Researcher: The target is a bacterial toxin with this sequence: MKFEWDEAKNSVLKKTRNVCFEDVLVAMSEDRLLDVVPHHNQERYAHQKLFIVKIRAYVYYVPFVEDDEKIFLKNIIPSRKYQKYYTQEKSNG

The starting binder is a nanobody, numbered sequentially along its chain: QVQLVESGGGLVQPGGSLRLSCAASGFRAIFMTKNWYRQVPGQGLEWVTSINFFGKTKYADSVKGRFTVSRDNPKSTVSLQMNSLKPEDTGVYYCMAGFSADGGDEHWGQGTQVTVSS

Predicted starting complex, target first:
Amino acid sequence: MKFEWDEAKNSVLKKTRNVCFEDVLVAMSEDRLLDVVPHHNQERYAHQKLFIVKIRAYVYYVPFVEDDEKIFLKNIIPSRKYQKYYTQEKSNG
Amino acid sequence: QVQLVESGGGLVQPGGSLRLSCAASGFRAIFMTKNWYRQVPGQGLEWVTSINFFGKTKYADSVKGRFTVSRDNPKSTVSLQMNSLKPEDTGVYYCMAGFSADGGDEHWGQGTQVTVSS
Repeated sequence: MKFEWDEAKNSVLKKTRNVCFEDVLVAMSEDRLLDVVPHHNQERYAHQKLFIVKIRAYVYYVPFVEDDEKIFLKNIIPSRKYQKYYTQEKSNG
Repeated sequence: QVQLVESGGGLVQPGGSLRLSCAASGFRAIFMTKNWYRQVPGQGLEWVTSINFFGKTKYADSVKGRFTVSRDNPKSTVSLQMNSLKPEDTGVYYCMAGFSADGGDEHWGQGTQVTVSS
């Protein structure tokens, strides 16, 4: 299975968020893939799924689509929800 | 829903070989790290090996050089080739899938018996 993305989008992410799609692949290969879930907005983004990944100190969702041969990464979005969930230790009770 | 089914266990003489298989179902399982654990009689559960989505492997010292884990992502299967088997390798072998070493979302198969005896 092959990973692909839009290089123009990747360049924008590097400039504006200091992350890129290569960072996602490194995070996944170093066991920092935290979950894979359906996109939270199925009305607008049906068939999209999210990688939940930790890149350096932050947790991001990475919307993607896939077919039999490819995974196409669409974006890298910082997540307050997943950041809070994974950094507050699940069993603070 | 993630489901795991192990197969390939059996009886083998010391020095022999077996190949275990773990079939995973569910979309999330494709991306999960797969682990093999074993339950040796009279002992606790022992981690044996892992392989992540990208094929990065880790092995317990007791099996290095004898066991090889591999995965086939399109088929959603993981295999464990066990060579140079010893009586102390006898046990029930379990496949486990998850995303985090902290164990929050772990999925276990029912196990397959491996018996190494002359």

Modeller: All the structures and binding effects here are computed, and none has been measured in an assay.

Researcher: Does F99→M, in the binder's CDR3, improve affinity for the target?

Modeller: No, predicted affinity drops. F99 lies against the target's L33, L34, D35 and V36, and methionine reaches all four, so the contacts alone don't explain the loss. A flat, rigid ring may cover that stretch better than a flexible chain. The starting design remains the current lead.

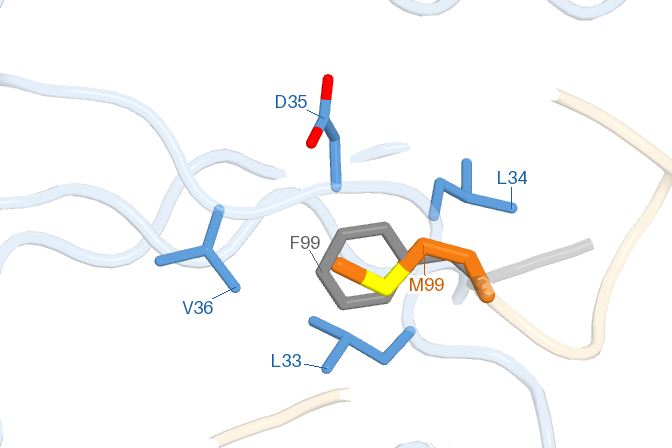
F99→M beside target L33, L34, D35 and V36, with the old side chain gray, the new one orange and target residues blue. In every panel, a dashed line is a polar contact in that particular model; the text counts only contacts that most of the models share.

Researcher: What is your best estimate for S100→A, next door: does it strengthen, weaken or preserve binding?

Modeller: It preserves binding, by this estimate. The serine has no consistent contact with the target in this design, while alanine rests against target D31. A methyl group beside an acidic residue probably offers little, and serine stays.

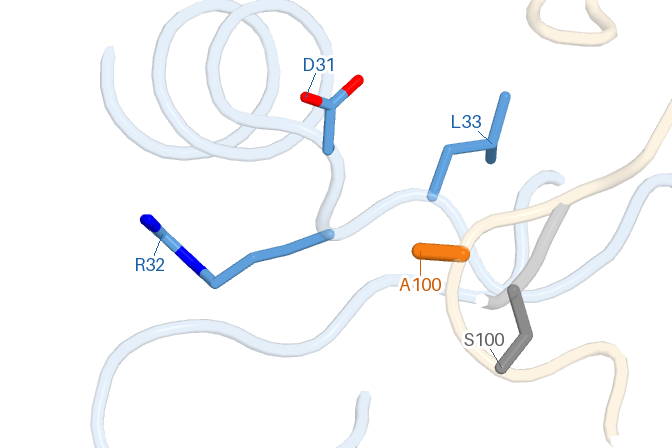
S100→A near target D31, R32 and L33.

Researcher: Does the candidate with F54→H, in CDR2, outperform the current lead?

Modeller: No, it is predicted to underperform. F54 sits against target F3 and the helix residues M28 and S29. Histidine keeps the helix contacts but loses F3, although the binder's F53 picks up target M28. A smaller, more polar ring seems a poor match for this largely greasy patch.

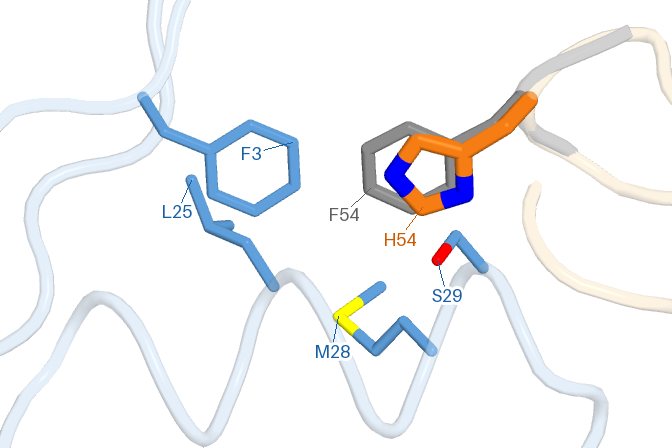
F54→H among target F3, L25, M28 and S29.

Researcher: Does affinity improve with the neighboring change, F53→Y?

Modeller: No, predicted affinity is steady. Either ring leans on target F3, and the added hydroxyl finds no hydrogen-bond partner on the target. It appears to be tolerated without contributing, so phenylalanine is kept.

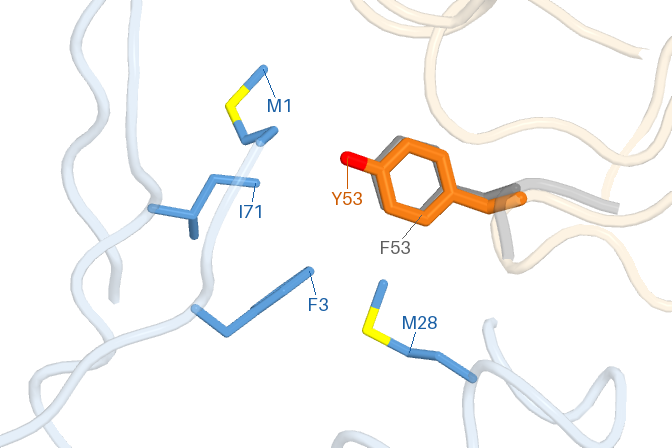
F53→Y near target M1, F3, M28 and I71.

Researcher: How do you estimate F54→Y affects binding?

Modeller: It weakens it, by this estimate. Tyrosine keeps target F3 and S29 but loses M28, which the binder's N52 and F53 now contact instead. Farther off, binder R28 loses its hydrogen bond to the backbone of target V36. Together with histidine, this suggests that polar groups are unwelcome at position 54.

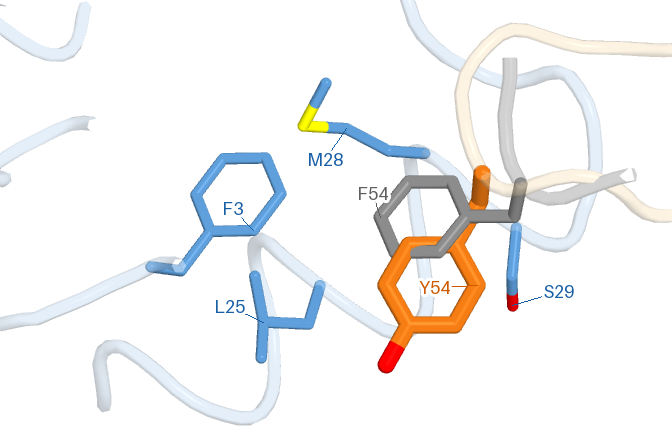
F54→Y among target F3, L25, M28 and S29.

Researcher: Would F99→L bind better than the current lead?

Modeller: No, the prediction is that it binds less well. Leucine still meets target L33, L34 and D35 but falls short of V36, which phenylalanine covers. Being hydrophobic is apparently not enough here, and the breadth of the ring may matter. The starting design still leads.

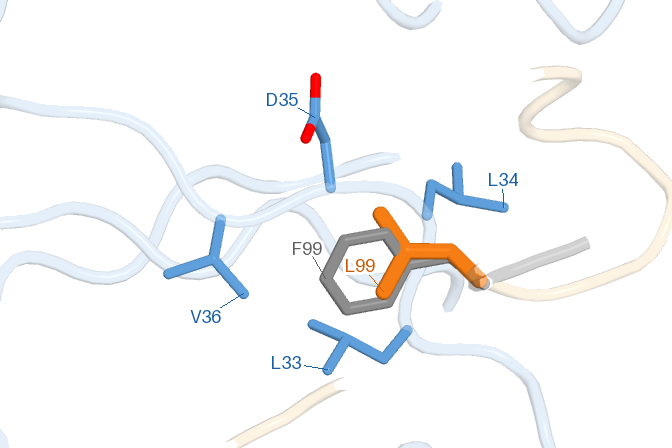
F99→L beside target L33, L34, D35 and V36.

Researcher: Can you tell me whether D102→P, in CDR3, improves affinity?

Modeller: Yes, predicted affinity improves. The aspartate has no stable contact, and proline only grazes target E89, but the adjacent binder residue, A101, now settles against target L34 and Y86. Proline restricts the backbone, so it may hold the loop in a useful shape. Removing a negative charge near E89 could also help. This candidate becomes the current lead.

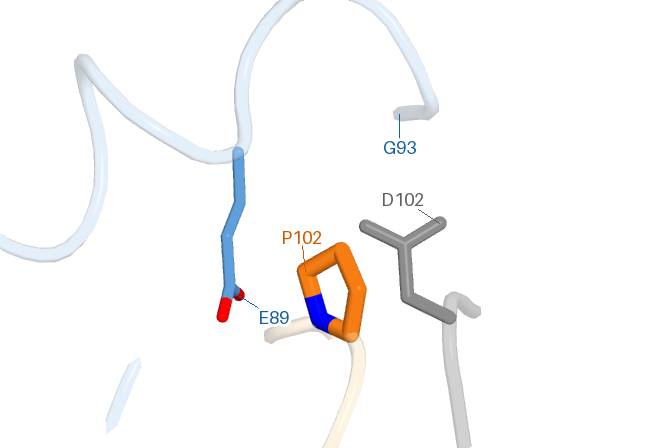
D102→P near target E89 and G93.

Researcher: And your estimate for F99→P in the same loop?

Modeller: It weakens binding greatly, by this estimate. Where phenylalanine spans target L33 through V36, proline just brushes L33 and L34. Binder S100 also loses the backbone-to-backbone hydrogen bond it makes with target L33 in the current lead. New contacts from binder F27 to target V37 and P38, and from binder M32 to target L33, don't compensate. Proline probably both uncovers the patch and distorts the loop.

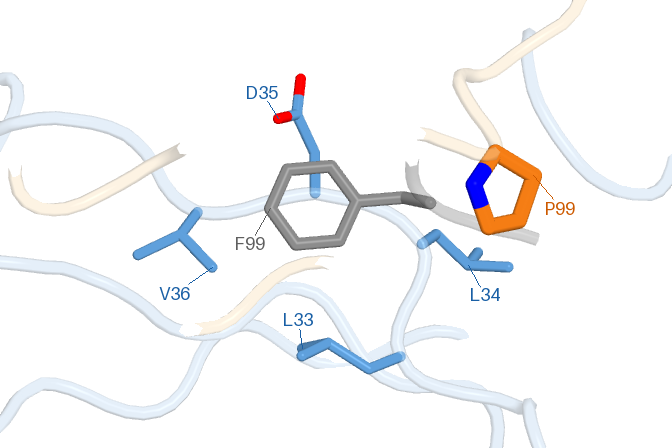
F99→P beside target L33, L34, D35 and V36.

Researcher: Is it fair to say that S100→P outperforms the current lead?

Modeller: No, predicted performance is on par. In the current lead, S100 touches target D31 and hydrogen-bonds to the backbones of D31 and L33. Proline has neither a hydroxyl nor a backbone NH, and keeps only the packing against D31. The contacts don't show why losing those bonds costs so little. Serine stays.

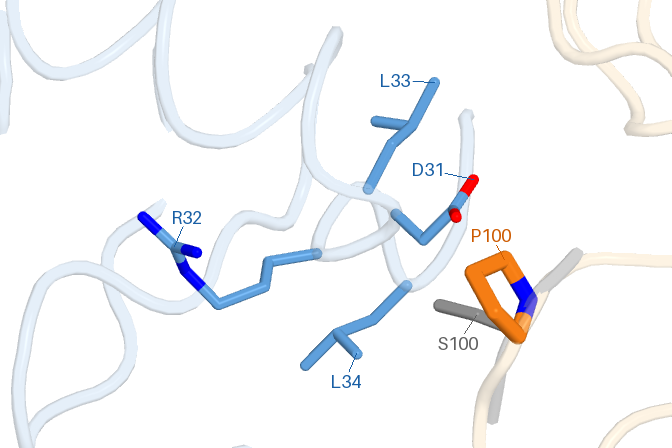
S100→P near target D31, R32, L33 and L34.

Researcher: Does F54→M raise affinity?

Modeller: Yes, affinity is predicted to rise. Methionine retains the ring's contacts with target F3, M28 and S29 and adds L25 on the same helix. Meanwhile, target I71 passes from the binder's F31 to its F53. A flexible, nonpolar chain plausibly follows this surface better than a ring, without the polarity of histidine or tyrosine. The current lead now carries D102→P/F54→M.

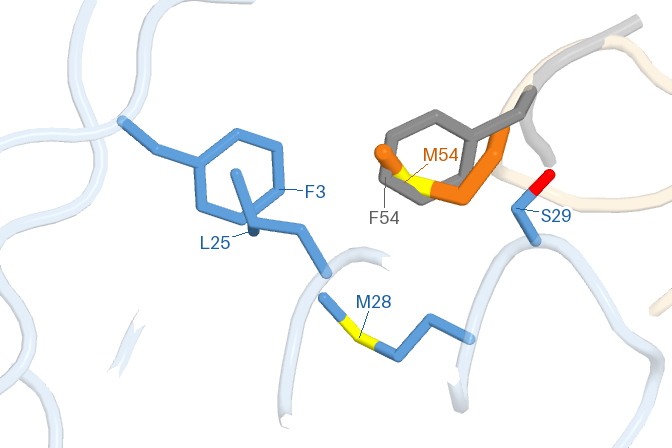
F54→M among target F3, L25, M28 and S29.

Researcher: Would you expect A101→Y, in CDR3, to strengthen, weaken or preserve binding?

Modeller: I expect it to preserve binding. Tyrosine lies against target L34 and Y86, just as alanine does, while binder S100 loses its hydrogen bond to the backbone of target D31. The extra bulk finds no new partner, so a methyl group seems sufficient, and alanine is retained.

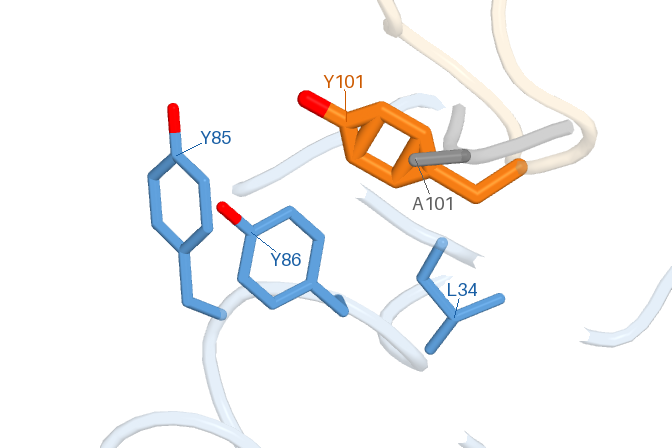
A101→Y near target L34, Y85 and Y86.

Researcher: Does N52→V/P102→L, with changes in CDR2 and CDR3, beat the current lead?

Modeller: No, it is predicted to fall behind. N52 hydrogen-bonds to target D31 and the backbone of S29, whereas valine merely rests against D31. Binder K58 loses its salt bridge to D31 too, though binder T33 gains a hydrogen bond there. Leucine touches target Y86, as P102 does in the current lead, but binder A101 loses that contact. Either the thinner polar network or a looser CDR3 could be responsible.

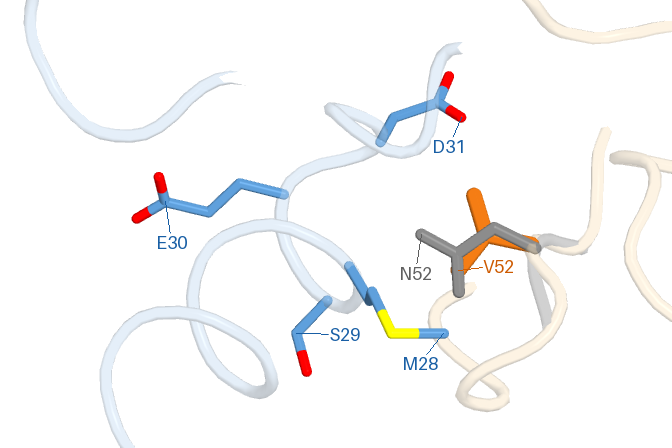
N52→V near target M28, S29, E30 and D31.

Researcher: Does R28→A/F31→Y, both in CDR1, improve affinity?

Modeller: Yes, modelled affinity improves. Alanine gives up arginine's salt bridge to target D35 and its hydrogen bond to the V36 backbone, and simply sits against V36. Tyrosine keeps phenylalanine's contacts with target V36, F51 and F64, adds packing against K49, and hydrogen-bonds to K49 and E66. Binder F27 also gains target V37. Tyrosine suits a hydrophobic patch with a charged rim, but the changes come together, so neither can take the credit alone. Both join the current lead.

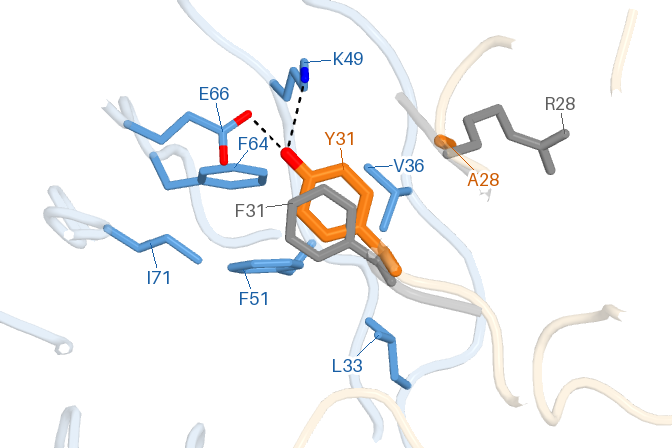
F31→Y and R28→A with target L33, V36, K49, F51, F64, E66 and I71.

Researcher: What is your estimate for Y31→L?

Modeller: Binding is much weaker, by this estimate. Leucine holds on to target V36 and F51 but loses F64, K49 and both hydrogen bonds. The rest of CDR1 rearranges, with binder F27 trading target V37 and P38 for F64 and E66, and binder A28 leaving target V36. The site seems to need tyrosine's reach and polar tip, perhaps also to keep the loop seated.

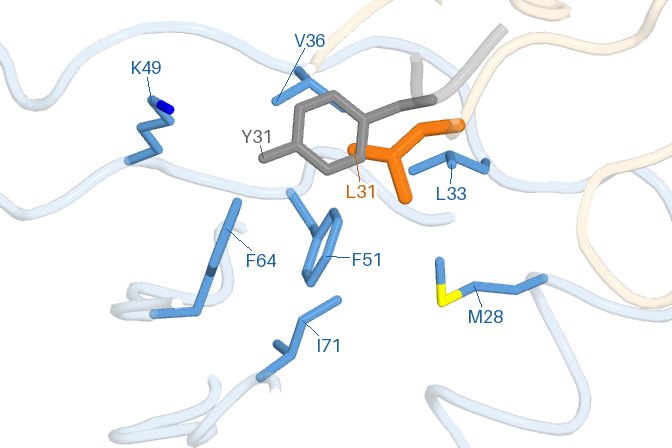
Y31→L among target M28, L33, V36, K49, F51, F64 and I71.

Researcher: Does K56→R/S100→K, in CDR2 and CDR3, outperform the current lead?

Modeller: No, the two are predicted to be on par. K56 only skims target S29, and arginine skims S29 and E30. At position 100, lysine replaces serine's hydrogen bonds to the target's D31 and L33 backbones with packing and a salt bridge to D31. That may be an even exchange, though the pairing could hide opposing effects. Neither change is kept.

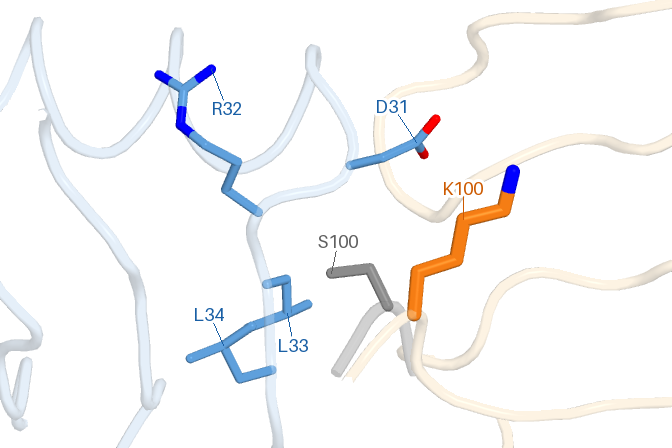
S100→K near target D31, R32, L33 and L34.

Researcher: Is affinity improved by F53→R?

Modeller: No, predicted affinity drops sharply. In the current lead, F53 nestles against target F51 and I71. With arginine, the model cannot place the binder reliably, so there are no new contacts to interpret. Since tyrosine was tolerated earlier, the likely trouble is putting a charge in place of an aromatic ring on a hydrophobic surface.

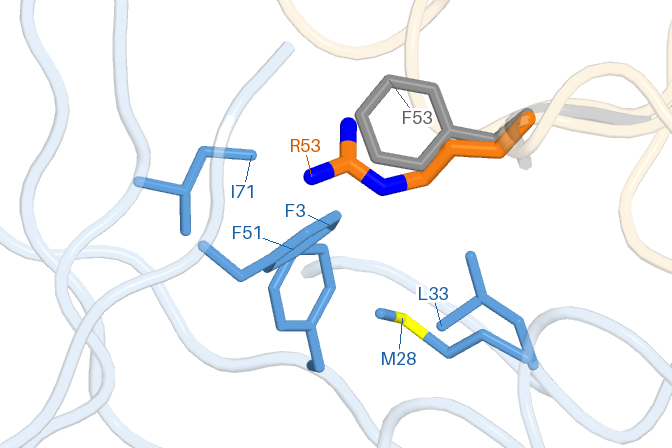
F53→R laid onto the earlier design's pose, with target F3, M28, L33, F51 and I71.

Researcher: Does T33→Y/G104→W, in CDR1 and CDR3, strengthen, weaken or preserve binding?

Modeller: It weakens binding, by this estimate. T33 hardly reaches target D31, while tyrosine packs against it and hydrogen-bonds to the backbones of D31, R32 and L33. G104 has no lasting contact, while tryptophan meets target D35 and Y86. These gains don't explain the decline. Bulk might strain the loops, or glycine's flexibility might be missed, but the two changes can't be separated.

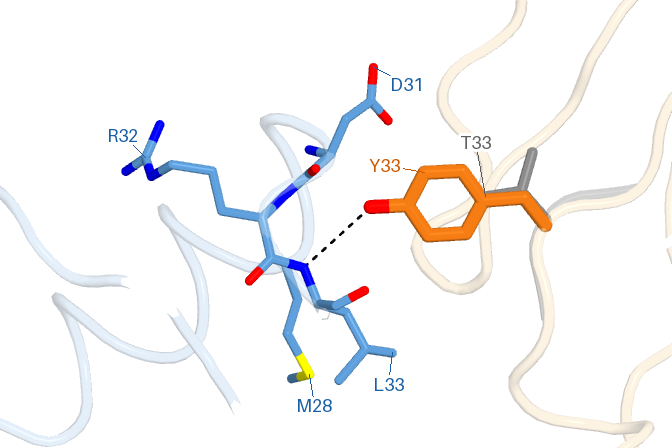
T33→Y near target M28, D31, R32 and L33.

Researcher: Would Y31→R/S100→T do better than the current lead?

Modeller: No, it is predicted to do far worse. Y31's ring contacts and hydrogen bonds to target K49 and E66 are at stake, as are S100's bonds to the target's D31 and L33 backbones, and the candidate yields no trustworthy binding arrangement. I suspect the arginine, which would bring a positive charge to a hydrophobic patch beside K49. Position 100 has tolerated other changes, although threonine isn't tried alone.

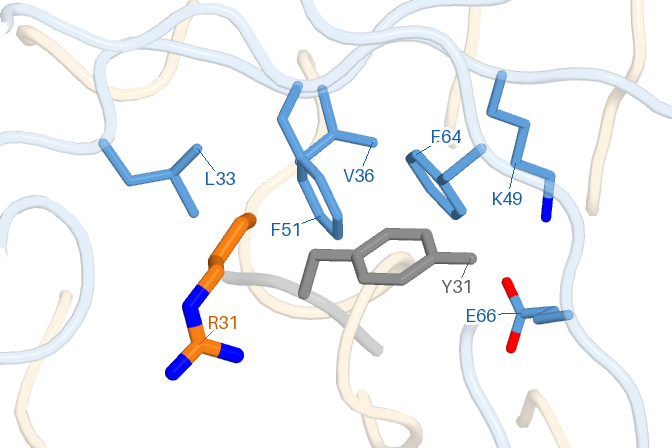
Y31→R with target L33, V36, K49, F51, F64 and E66.

Researcher: Does T33→S improve affinity?

Modeller: No, predicted affinity holds steady. Both residues make only glancing contact with target D31, and binder F53 gains a contact with target L33. Threonine's methyl group seems to matter little, and the current lead is unchanged.

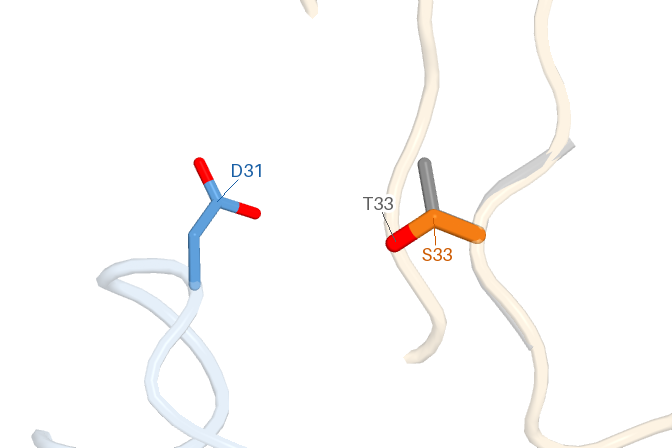
T33→S beside target D31.

Researcher: Which design is best overall?

Modeller: The one carrying R28→A/F31→Y/F54→M/D102→P. It is predicted to bind far better than the starting nanobody, with a confidently modelled interface. Its sequence is: QVQLVESGGGLVQPGGSLRLSCAASGFAAIYMTKNWYRQVPGQGLEWVTSINFMGKTKYADSVKGRFTVSRDNPKSTVSLQMNSLKPEDTGVYYCMAGFSAPGGDEHWGQGTQVTVSS

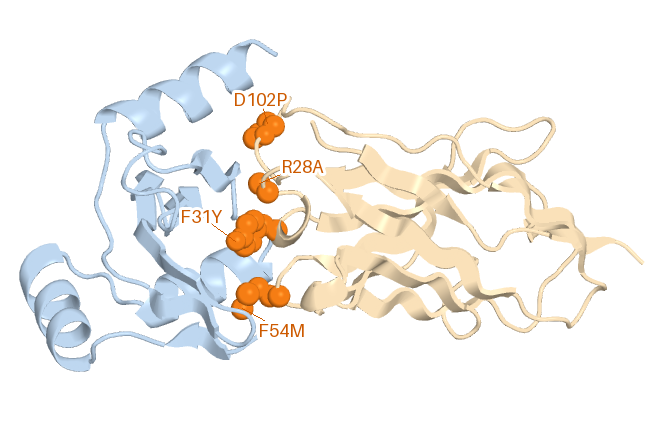
The whole final complex, with the target pale blue, the binder pale orange and side chains that differ from the start as orange spheres.

Researcher: What does this target want from a binder?

Modeller: The predictions favor hydrophobic side chains matched in shape to each patch. On the binder, that means phenylalanine at 99 across target L33 through V36, an aromatic ring at 53 against target F51 and I71, and flexible methionine at 54 against target F3, L25, M28 and S29. At 31 they favor tyrosine, whose ring covers target V36, F51 and F64 while its hydroxyl reaches K49 and E66. It comes paired with alanine at 28, and binder F27 extends the contact to target V37 and P38.

Around target D31, the best design keeps polar partners in binder N52, K58 and S100, although position 100 accepts quite different residues. Proline is favored at binder position 102, probably because it helps seat A101 against target L34 and Y86.

The predictions argue against polar rings at 54, arginine at 53, leucine and probably arginine at 31, and methionine, leucine or especially proline at 99. They also discourage adding bulk just to make contacts: tyrosine at 101 brings no predicted gain, and large rings at 33 and 104 together touch more of the target yet lower predicted affinity.